# Minibinder mutations against an ABM domain-containing protein

The target is an ABM domain-containing protein from Bacteroidota.

Target sequence: MYTHIVSFKVKEGEGITFVELQKFEELTEAKPAGLDHFHIFKDRNEKNRYFLVEYWNSKEDKDRVESSKEHHLFHEHRKLIIDQKYETYECDVII

Starting binder sequence: MTEAEKIIEKMKRLGEKIAKLLDRNPDDLSEDEIEEVMDDIKELARIFRNNYRILAEEGSEEDRLELLERLYKDFIKLVRKYPQVKKLLRRRNQ

The predicted pose of the binder on its target:
């Protein structure tokens, strides 16, 4: 199972907007295309810091979704509500 | 008319309804009307989600992308313009 981890600094007051938009994209495009499950975490300490952890059936499925026009359109609108997208991590599930 | 074309037309009609409500002065919308817009956006999203595969395989790409862009824009506009929407969304996330 292929894991994608990314963090965001979300604009002040946009936390709920971010969570709902991200959930929509995950459930609408990613799940049907090979996402097994995902979580969104809010950091308890750093204000407006969120983490997205996606568990994909394969890297190929993830890459296909990420190259779609729908996904690029989502990214364009997500930029309106985030300040920064930080480092991403690509991992294999060991256990 | 294909199944994808029927779905897109239903979504366009709902999108037009949403757009008309969101074009009104924010101060003129009642709490019930704000809930109606939120429910309509959720319904549009649900239709999109439930039919994503047939829309991707059989539907017009241009129509699909236009509807999706409108959905993102309208949702952001709703949440930014109407603070009470955040309260409603918090209830659902708990």
């Amino acid at each position: 199972m292929y894991t994608h981890i990314v963090s965001f600094k979300v604009k002040e007051g946009e936390g709920i907007t971010f969570v709902e938009l991200q959930k929509f994209e995950e459930l609408t495009e990613a799940k049907p295309a090979g996402l097994d499950h995902f979580h969104i975490f809010k950091d308890r300490n750093e204000k407006n810091r969120y983490f997205l952890v996606e568990y994909w059936n394969s890297k190929e499925d993830k890459d296909r979704v990420e190259s779609s026009k729908e996904h690029h359109l989502f990214h364009e609108h997500r930029k309106l509500i985030i300040d920064q997208k930080y480092e991403t991590y690509e991992c294999d599930v060991i256990i | 008319m294909t199944e994808a074309e029927k779905i897109i037309e239903k979504m366009k009609r709902l999108g037009e309804k949403i757009a008309k409500l969101l074009d009104r002065n924010p101060d003129d919308l009642s709490e019930d009307e704000i809930e109606e817009v939120m429910d309509d956006i959720k319904e549009l999203a649900r239709i999109f989600r439930n039919n994503y595969r047939i829309l991707a395989e059989e539907g017009s790409e241009e129509d699909r992308l236009e509807l999706l862009e409108r959905l993102y824009k309208d949702f952001i506009k709703l949440v930014r313009k109407y603070p009470q929407v955040k309260k409603l969304l918090r209830r659902r996330n708990q």

All structures and binding changes described here are computed predictions for each variant, not measurements.

## Helix 4 and the target-facing side of helix 3

The first variant carries K86→E. In the starting design, which is the initial baseline, binder K86 hydrogen-bonds to the backbone of target G13 and rests against I16. Following the mutation, the complex shows impaired predicted binding. E86 still touches I16, but the hydrogen bond is gone, probably because a carboxylate cannot replace lysine as a donor.

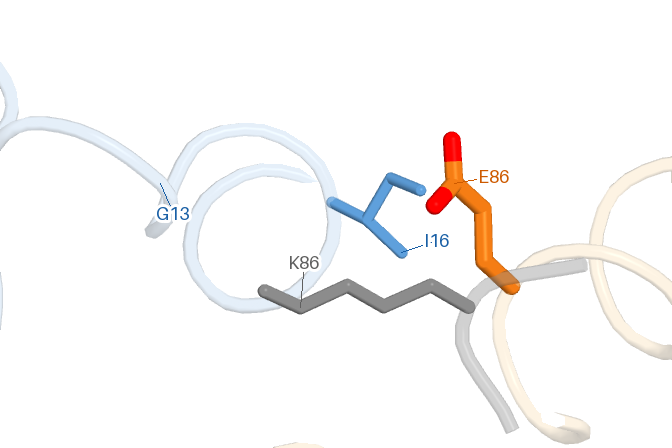
K86→E beside target G13 and I16, with the old side chain in gray, the new one in orange and target residues in blue. In every panel, a dashed line is a polar contact in that particular model; a bond that most other predictions lack is treated as absent in the text.

R64→D alters a helix 3 residue that forms a salt bridge with target E70. The mutation seems to hurt predicted binding severely. The model cannot place this variant reliably, so its contacts are unknown, but repulsion between aspartate and E70 is a plausible cause.

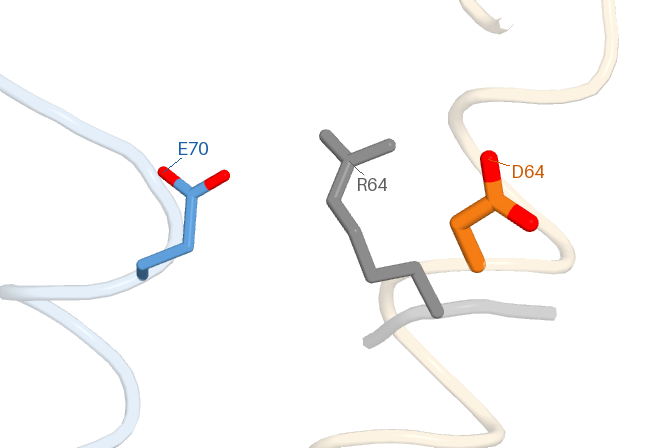
R64→D beside target E70.

R64→K puts lysine at the same salt bridge. This mutant looks about even with the baseline in the prediction, and R64 stays. K64 both touches target E70 and pairs with its charge. Together with the aspartate result, this suggests that the position needs a positive charge more than arginine in particular.

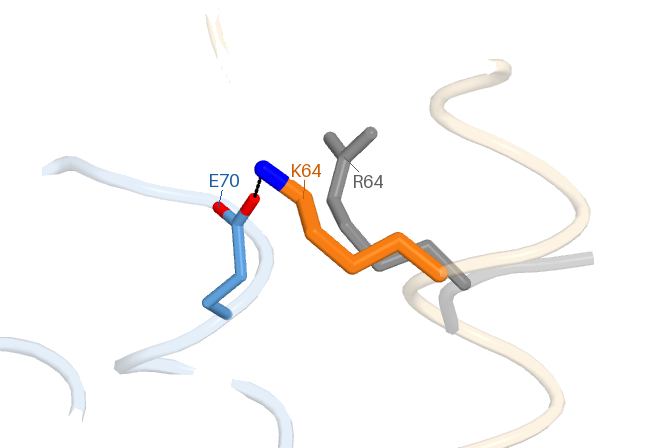
R64→K beside target E70.

E69→Y replaces a binder glutamate lying against target L73 and H77. The predicted interface is much worse than the baseline's. Y69 touches the same two residues, while binder L68 loses target F24 and L73. The ring may disturb nearby packing, although these shifts do not fully explain so large a decline.

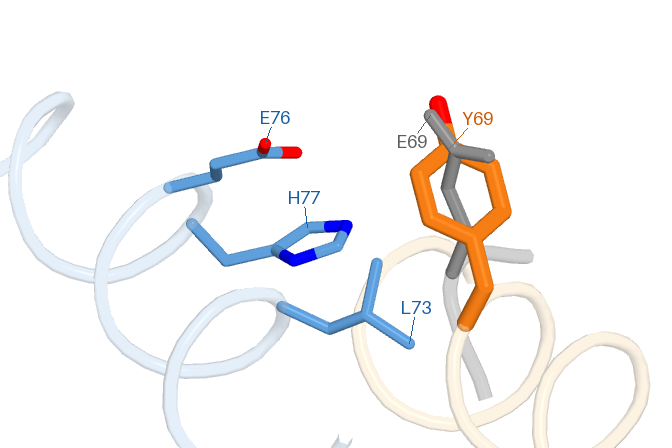
E69→Y with target L73, E76 and H77.

L89→D changes a helix 4 leucine that contacts target I16 and E20. The binder bearing it is expected to hold the target less well than the baseline does. D89 loses that packing and brings its negative charge close to E20, and both effects probably count against it.

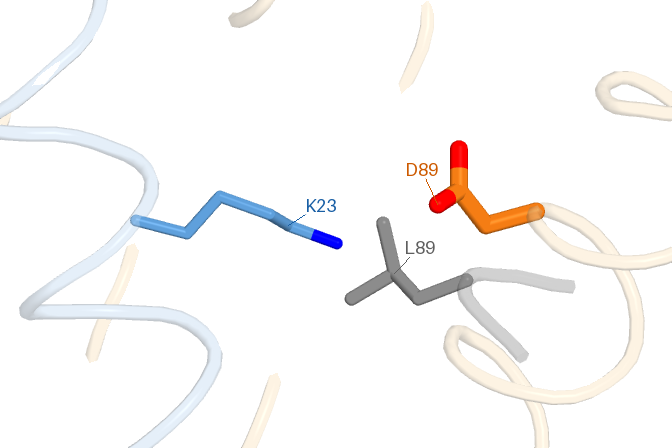
L89→D with target K23, the old binder superimposed on the new pose.

Y72→L removes a helix 3 ring that touches target L21, F24, F74 and H77 and hydrogen-bonds to E25. With this mutation, modelled binding weakens. L72 keeps F24 and H77 and adds L73, but loses L21, F74 and the hydrogen bond. Leucine appears too small to span this largely hydrophobic patch, and it has no hydroxyl for E25.

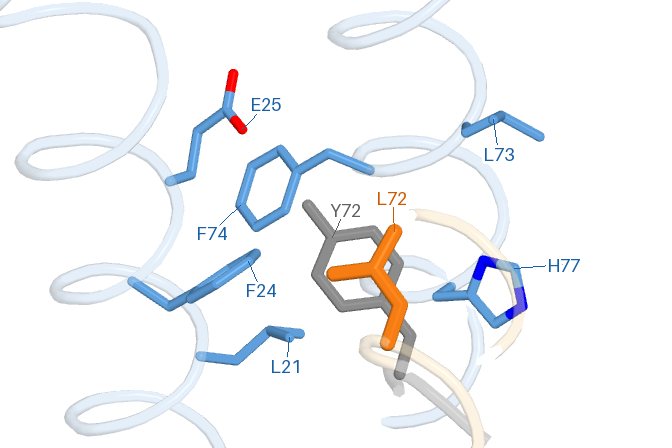
Y72→L among target L21, F24, E25, L73, F74 and H77.

## Positions around the central hydrophobic patch

Y52→V shortens a helix 2 residue that lies against target T28 and E29. The change appears to reduce predicted binding. V52 only grazes T28, which suggests that valine lacks the reach to cover this surface.

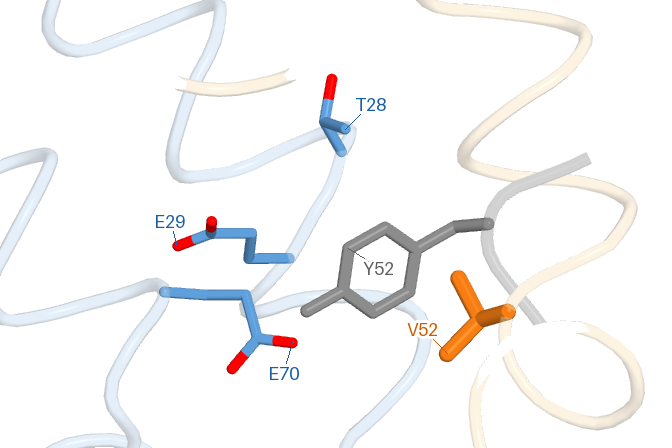
Y52→V with target T28, E29 and E70.

L89→Q places a neutral polar residue where binder leucine meets target I16 and E20. In the model, this mutant is a step backward. Q89 makes no lasting contact with the target. Since glutamine and aspartate both fare worse, lost hydrophobic packing is a likelier shared cause than charge alone.

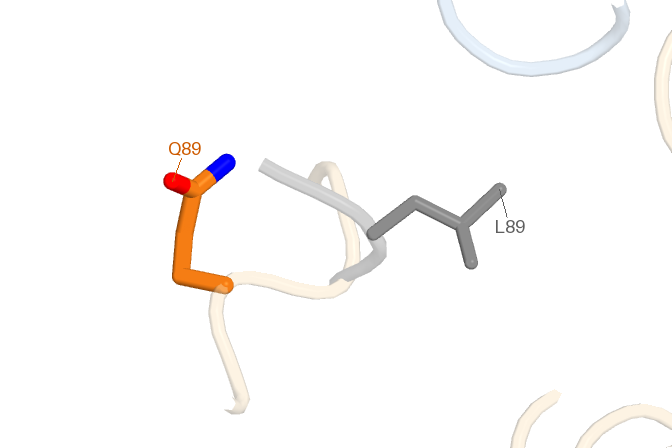
L89→Q with the old binder superimposed on the new pose and no target residue near enough to draw.

Y52→L substitutes a larger aliphatic residue than valine for the ring beside target T28 and E29. The computed interface is poorer than the baseline's. L52 contacts target P32 instead of either original partner, so hydrophobicity alone does not seem to replace the shape of tyrosine.

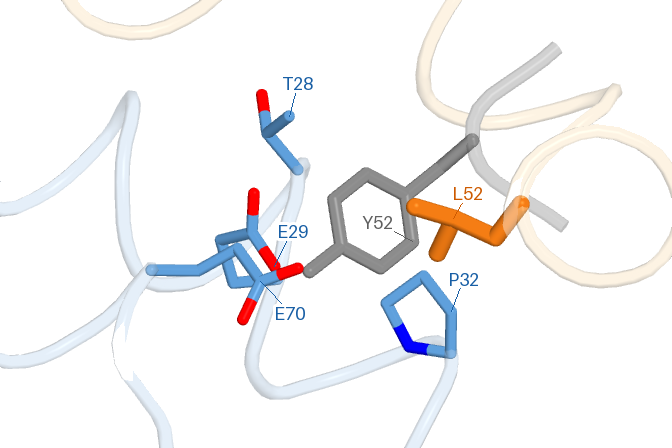
Y52→L with target T28, E29, P32 and E70.

E61→V removes a helix 3 glutamate that lies along target K69 and forms a salt bridge with it. This binder is predicted to attach more weakly than the baseline. V61 has no persistent target contact, and the missing charge pair probably accounts for the decline.

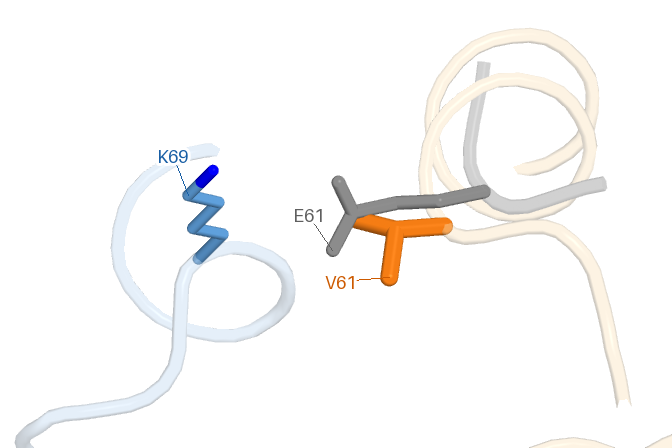
E61→V beside target K69.

R49→E reverses the charge of a helix 2 residue that touches target L27 and T28. Following the mutation, predicted binding is strongly impaired. E49 loses both contacts and meets P32 instead. Arginine makes no salt bridge to the target here, so its long aliphatic stem may be what matters, and a shorter acidic side chain would suit this surface poorly.

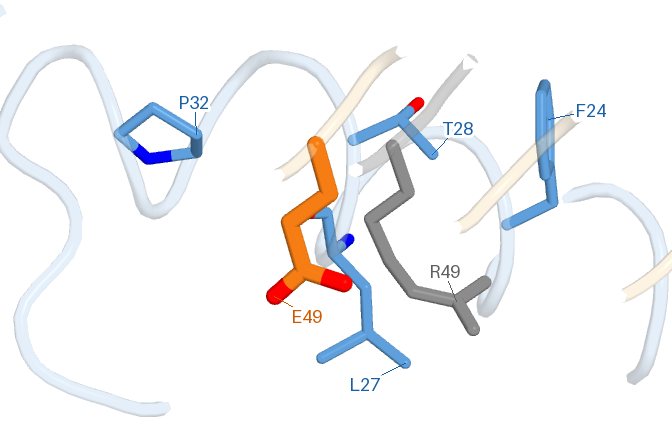
R49→E with target F24, L27, T28 and P32.

A45→D introduces a charge where binder alanine sits against target F24. The mutation seems to hurt modelled binding badly. D45 still touches F24 and even gains a hydrogen bond to target T28. That bond probably cannot repay the cost of fitting a larger, charged group against the aromatic ring.

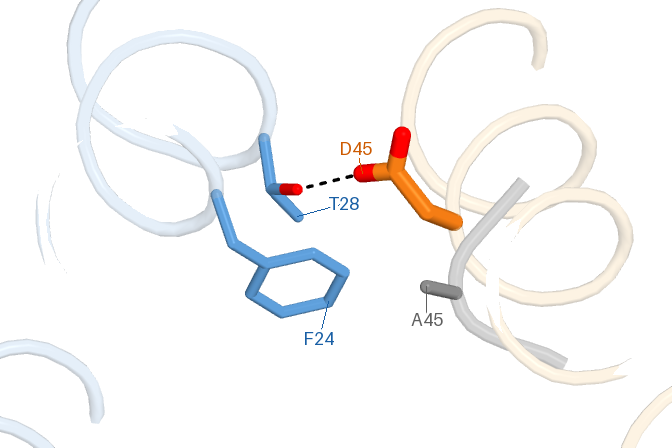
A45→D with target F24 and T28.

## Helix 2 and target residues L21 to P32

I41→Y enlarges a binder residue that has no consistent contact with the target. The mutant looks like an improvement in the prediction and becomes the new baseline. Y41 only brushes target L21, while a few contacts elsewhere disappear, including that of binder Y72 with L21. The ring may fill space at the rim of the interface, but the contacts do not clearly explain the gain.

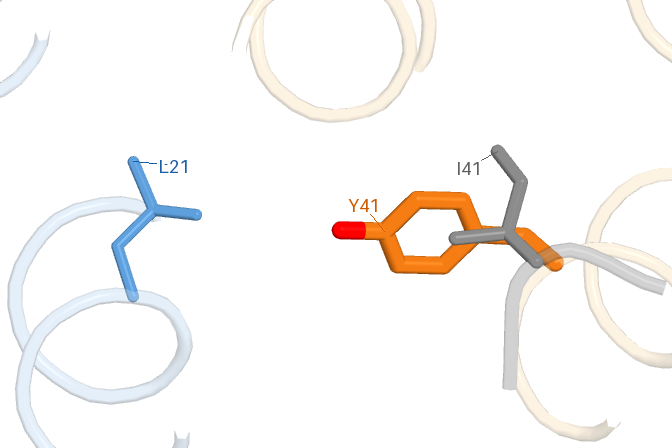
I41→Y beside target L21.

R49→I, made on the Y41 baseline, replaces the arginine touching target L27 and T28. The predicted interface is better than the baseline's, and the mutation is carried forward. I49 keeps both contacts and adds target F24, while binder Y52 gains a hydrogen bond to target E70. Taken with the glutamate variant, this suggests that position 49 favors nonpolar packing and does not need a charge.

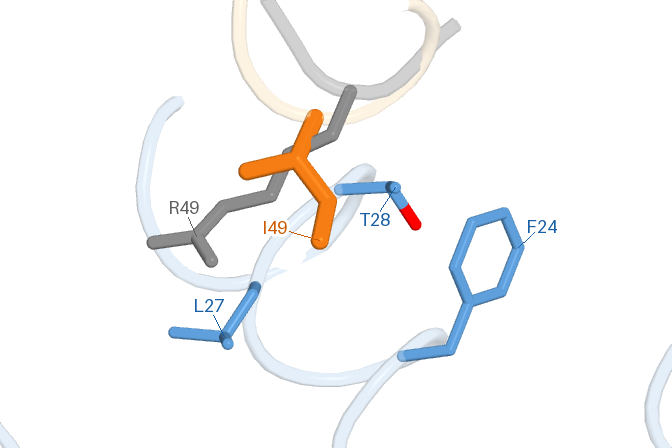
R49→I with target F24, L27 and T28.

Y52→V is now tested alongside Y41 and I49, where the tyrosine touches target T28 and E29 and hydrogen-bonds to E70. The resulting binder is expected to hold the target far less well than the baseline. V52 retains only T28, and binder I49 loses target L27. The decline is steeper than in the starting design, perhaps because the tyrosine now has a hydrogen bond to lose as well.

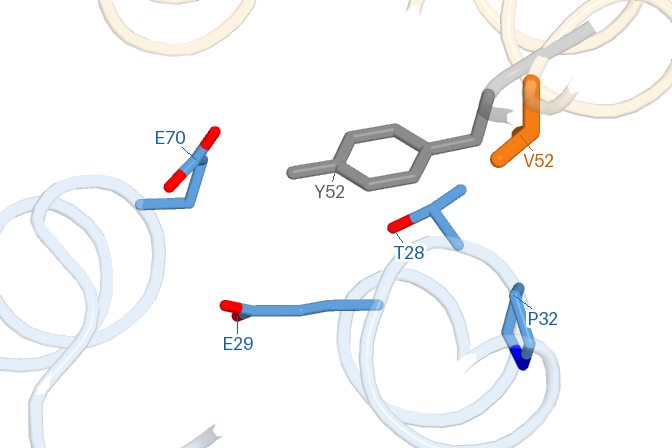
Y52→V in the Y41/I49 binder, with target T28, E29, P32 and E70.

A45→L adds hydrophobic bulk at the binder alanine facing target F24. With this mutation, the complex shows much weaker computed binding. L45 still contacts F24, but the hydrogen bond between binder Y52 and target E70 is lost, as is the contact of binder I76 with target I81. Because leucine and aspartate both fare so poorly, limited room is the likeliest shared explanation.

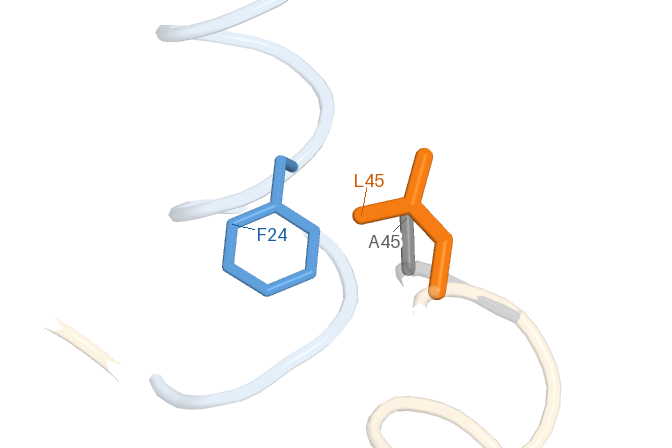
A45→L beside target F24.

Y52→R puts a long cationic side chain in place of the ring that contacts target T28, E29 and E70. The change appears to damage predicted binding substantially. R52 touches T28, E29 and P32, hydrogen-bonds to the T28 backbone and forms a salt bridge with E29, so a shortage of contacts is not the explanation. A rigid ring and its hydroxyl may serve better here than exposed, flexible polar interactions.

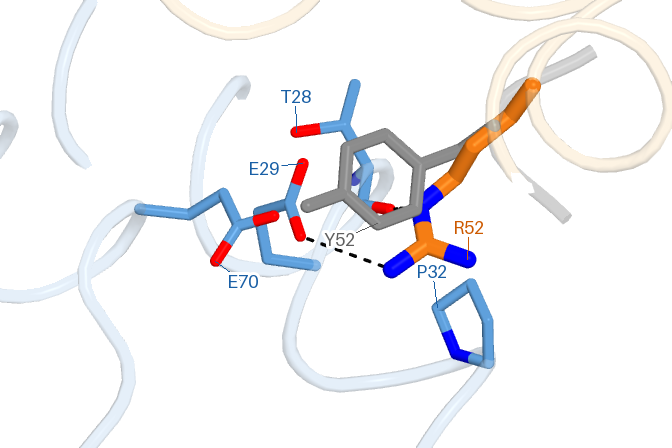
Y52→R with target T28, E29, P32 and E70.

## Helix 3 against target T17, E20 and L21

F75→E replaces a binder ring that lies across target T17, E20 and L21. In the prediction, the mutant is a large step backward. The model finds no dependable arrangement for this complex, so new contacts cannot be assigned. Glutamate probably both removes aromatic packing and brings a like charge toward E20.

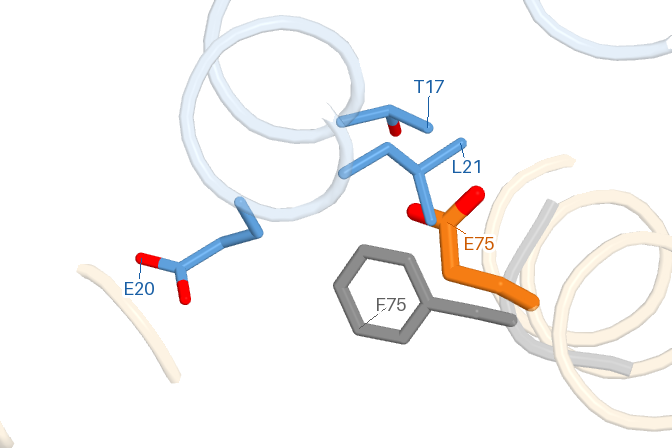
F75→E with target T17, E20 and L21, the variant superimposed on the earlier design's pose.

## What the predictions favor

The best design carries I41→Y and R49→I. It is predicted to bind far better than the starting design, and its interface is modelled with confidence.

Final binder sequence: MTEAEKIIEKMKRLGEKIAKLLDRNPDDLSEDEIEEVMDDYKELARIFINNYRILAEEGSEEDRLELLERLYKDFIKLVRKYPQVKKLLRRRNQ

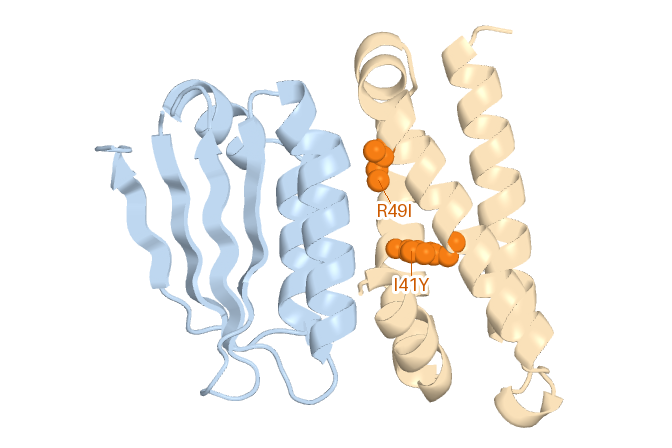
The final complex, with the target in pale blue, the binder in pale orange and the side chains that differ from the start as orange spheres.

The predictions favor a close-fitting nonpolar surface around target F24, supplied by binder A45, F48, I49, L68, L71 and Y72, although F48, L68 and L71 are not varied here. Position 45 appears to need a small side chain, and position 49 does best with isoleucine among those tried. Aromatic residues are preferred at binder 52, 72 and 75: Y52 covers target T28 and E29 and hydrogen-bonds to E70, Y72 spans F24, L73, F74 and H77, and F75 covers T17, E20 and L21. Tyrosine is also favored at binder 41, for less clear reasons, and leucine at 89, against target I16 and E20.

Around this core, the predictions favor matched polar partners: an acid at binder 61 for target K69, arginine or lysine at 64 for target E70, and a donor such as lysine at 86 for the target G13 backbone. They disfavor acids at binder 45, 49, 64, 75, 86 and 89, added bulk at 45 or 69, and the smaller or more flexible replacements tried for the interface tyrosines. As D45 and R52 show, a new hydrogen bond or salt bridge does not by itself improve predicted binding.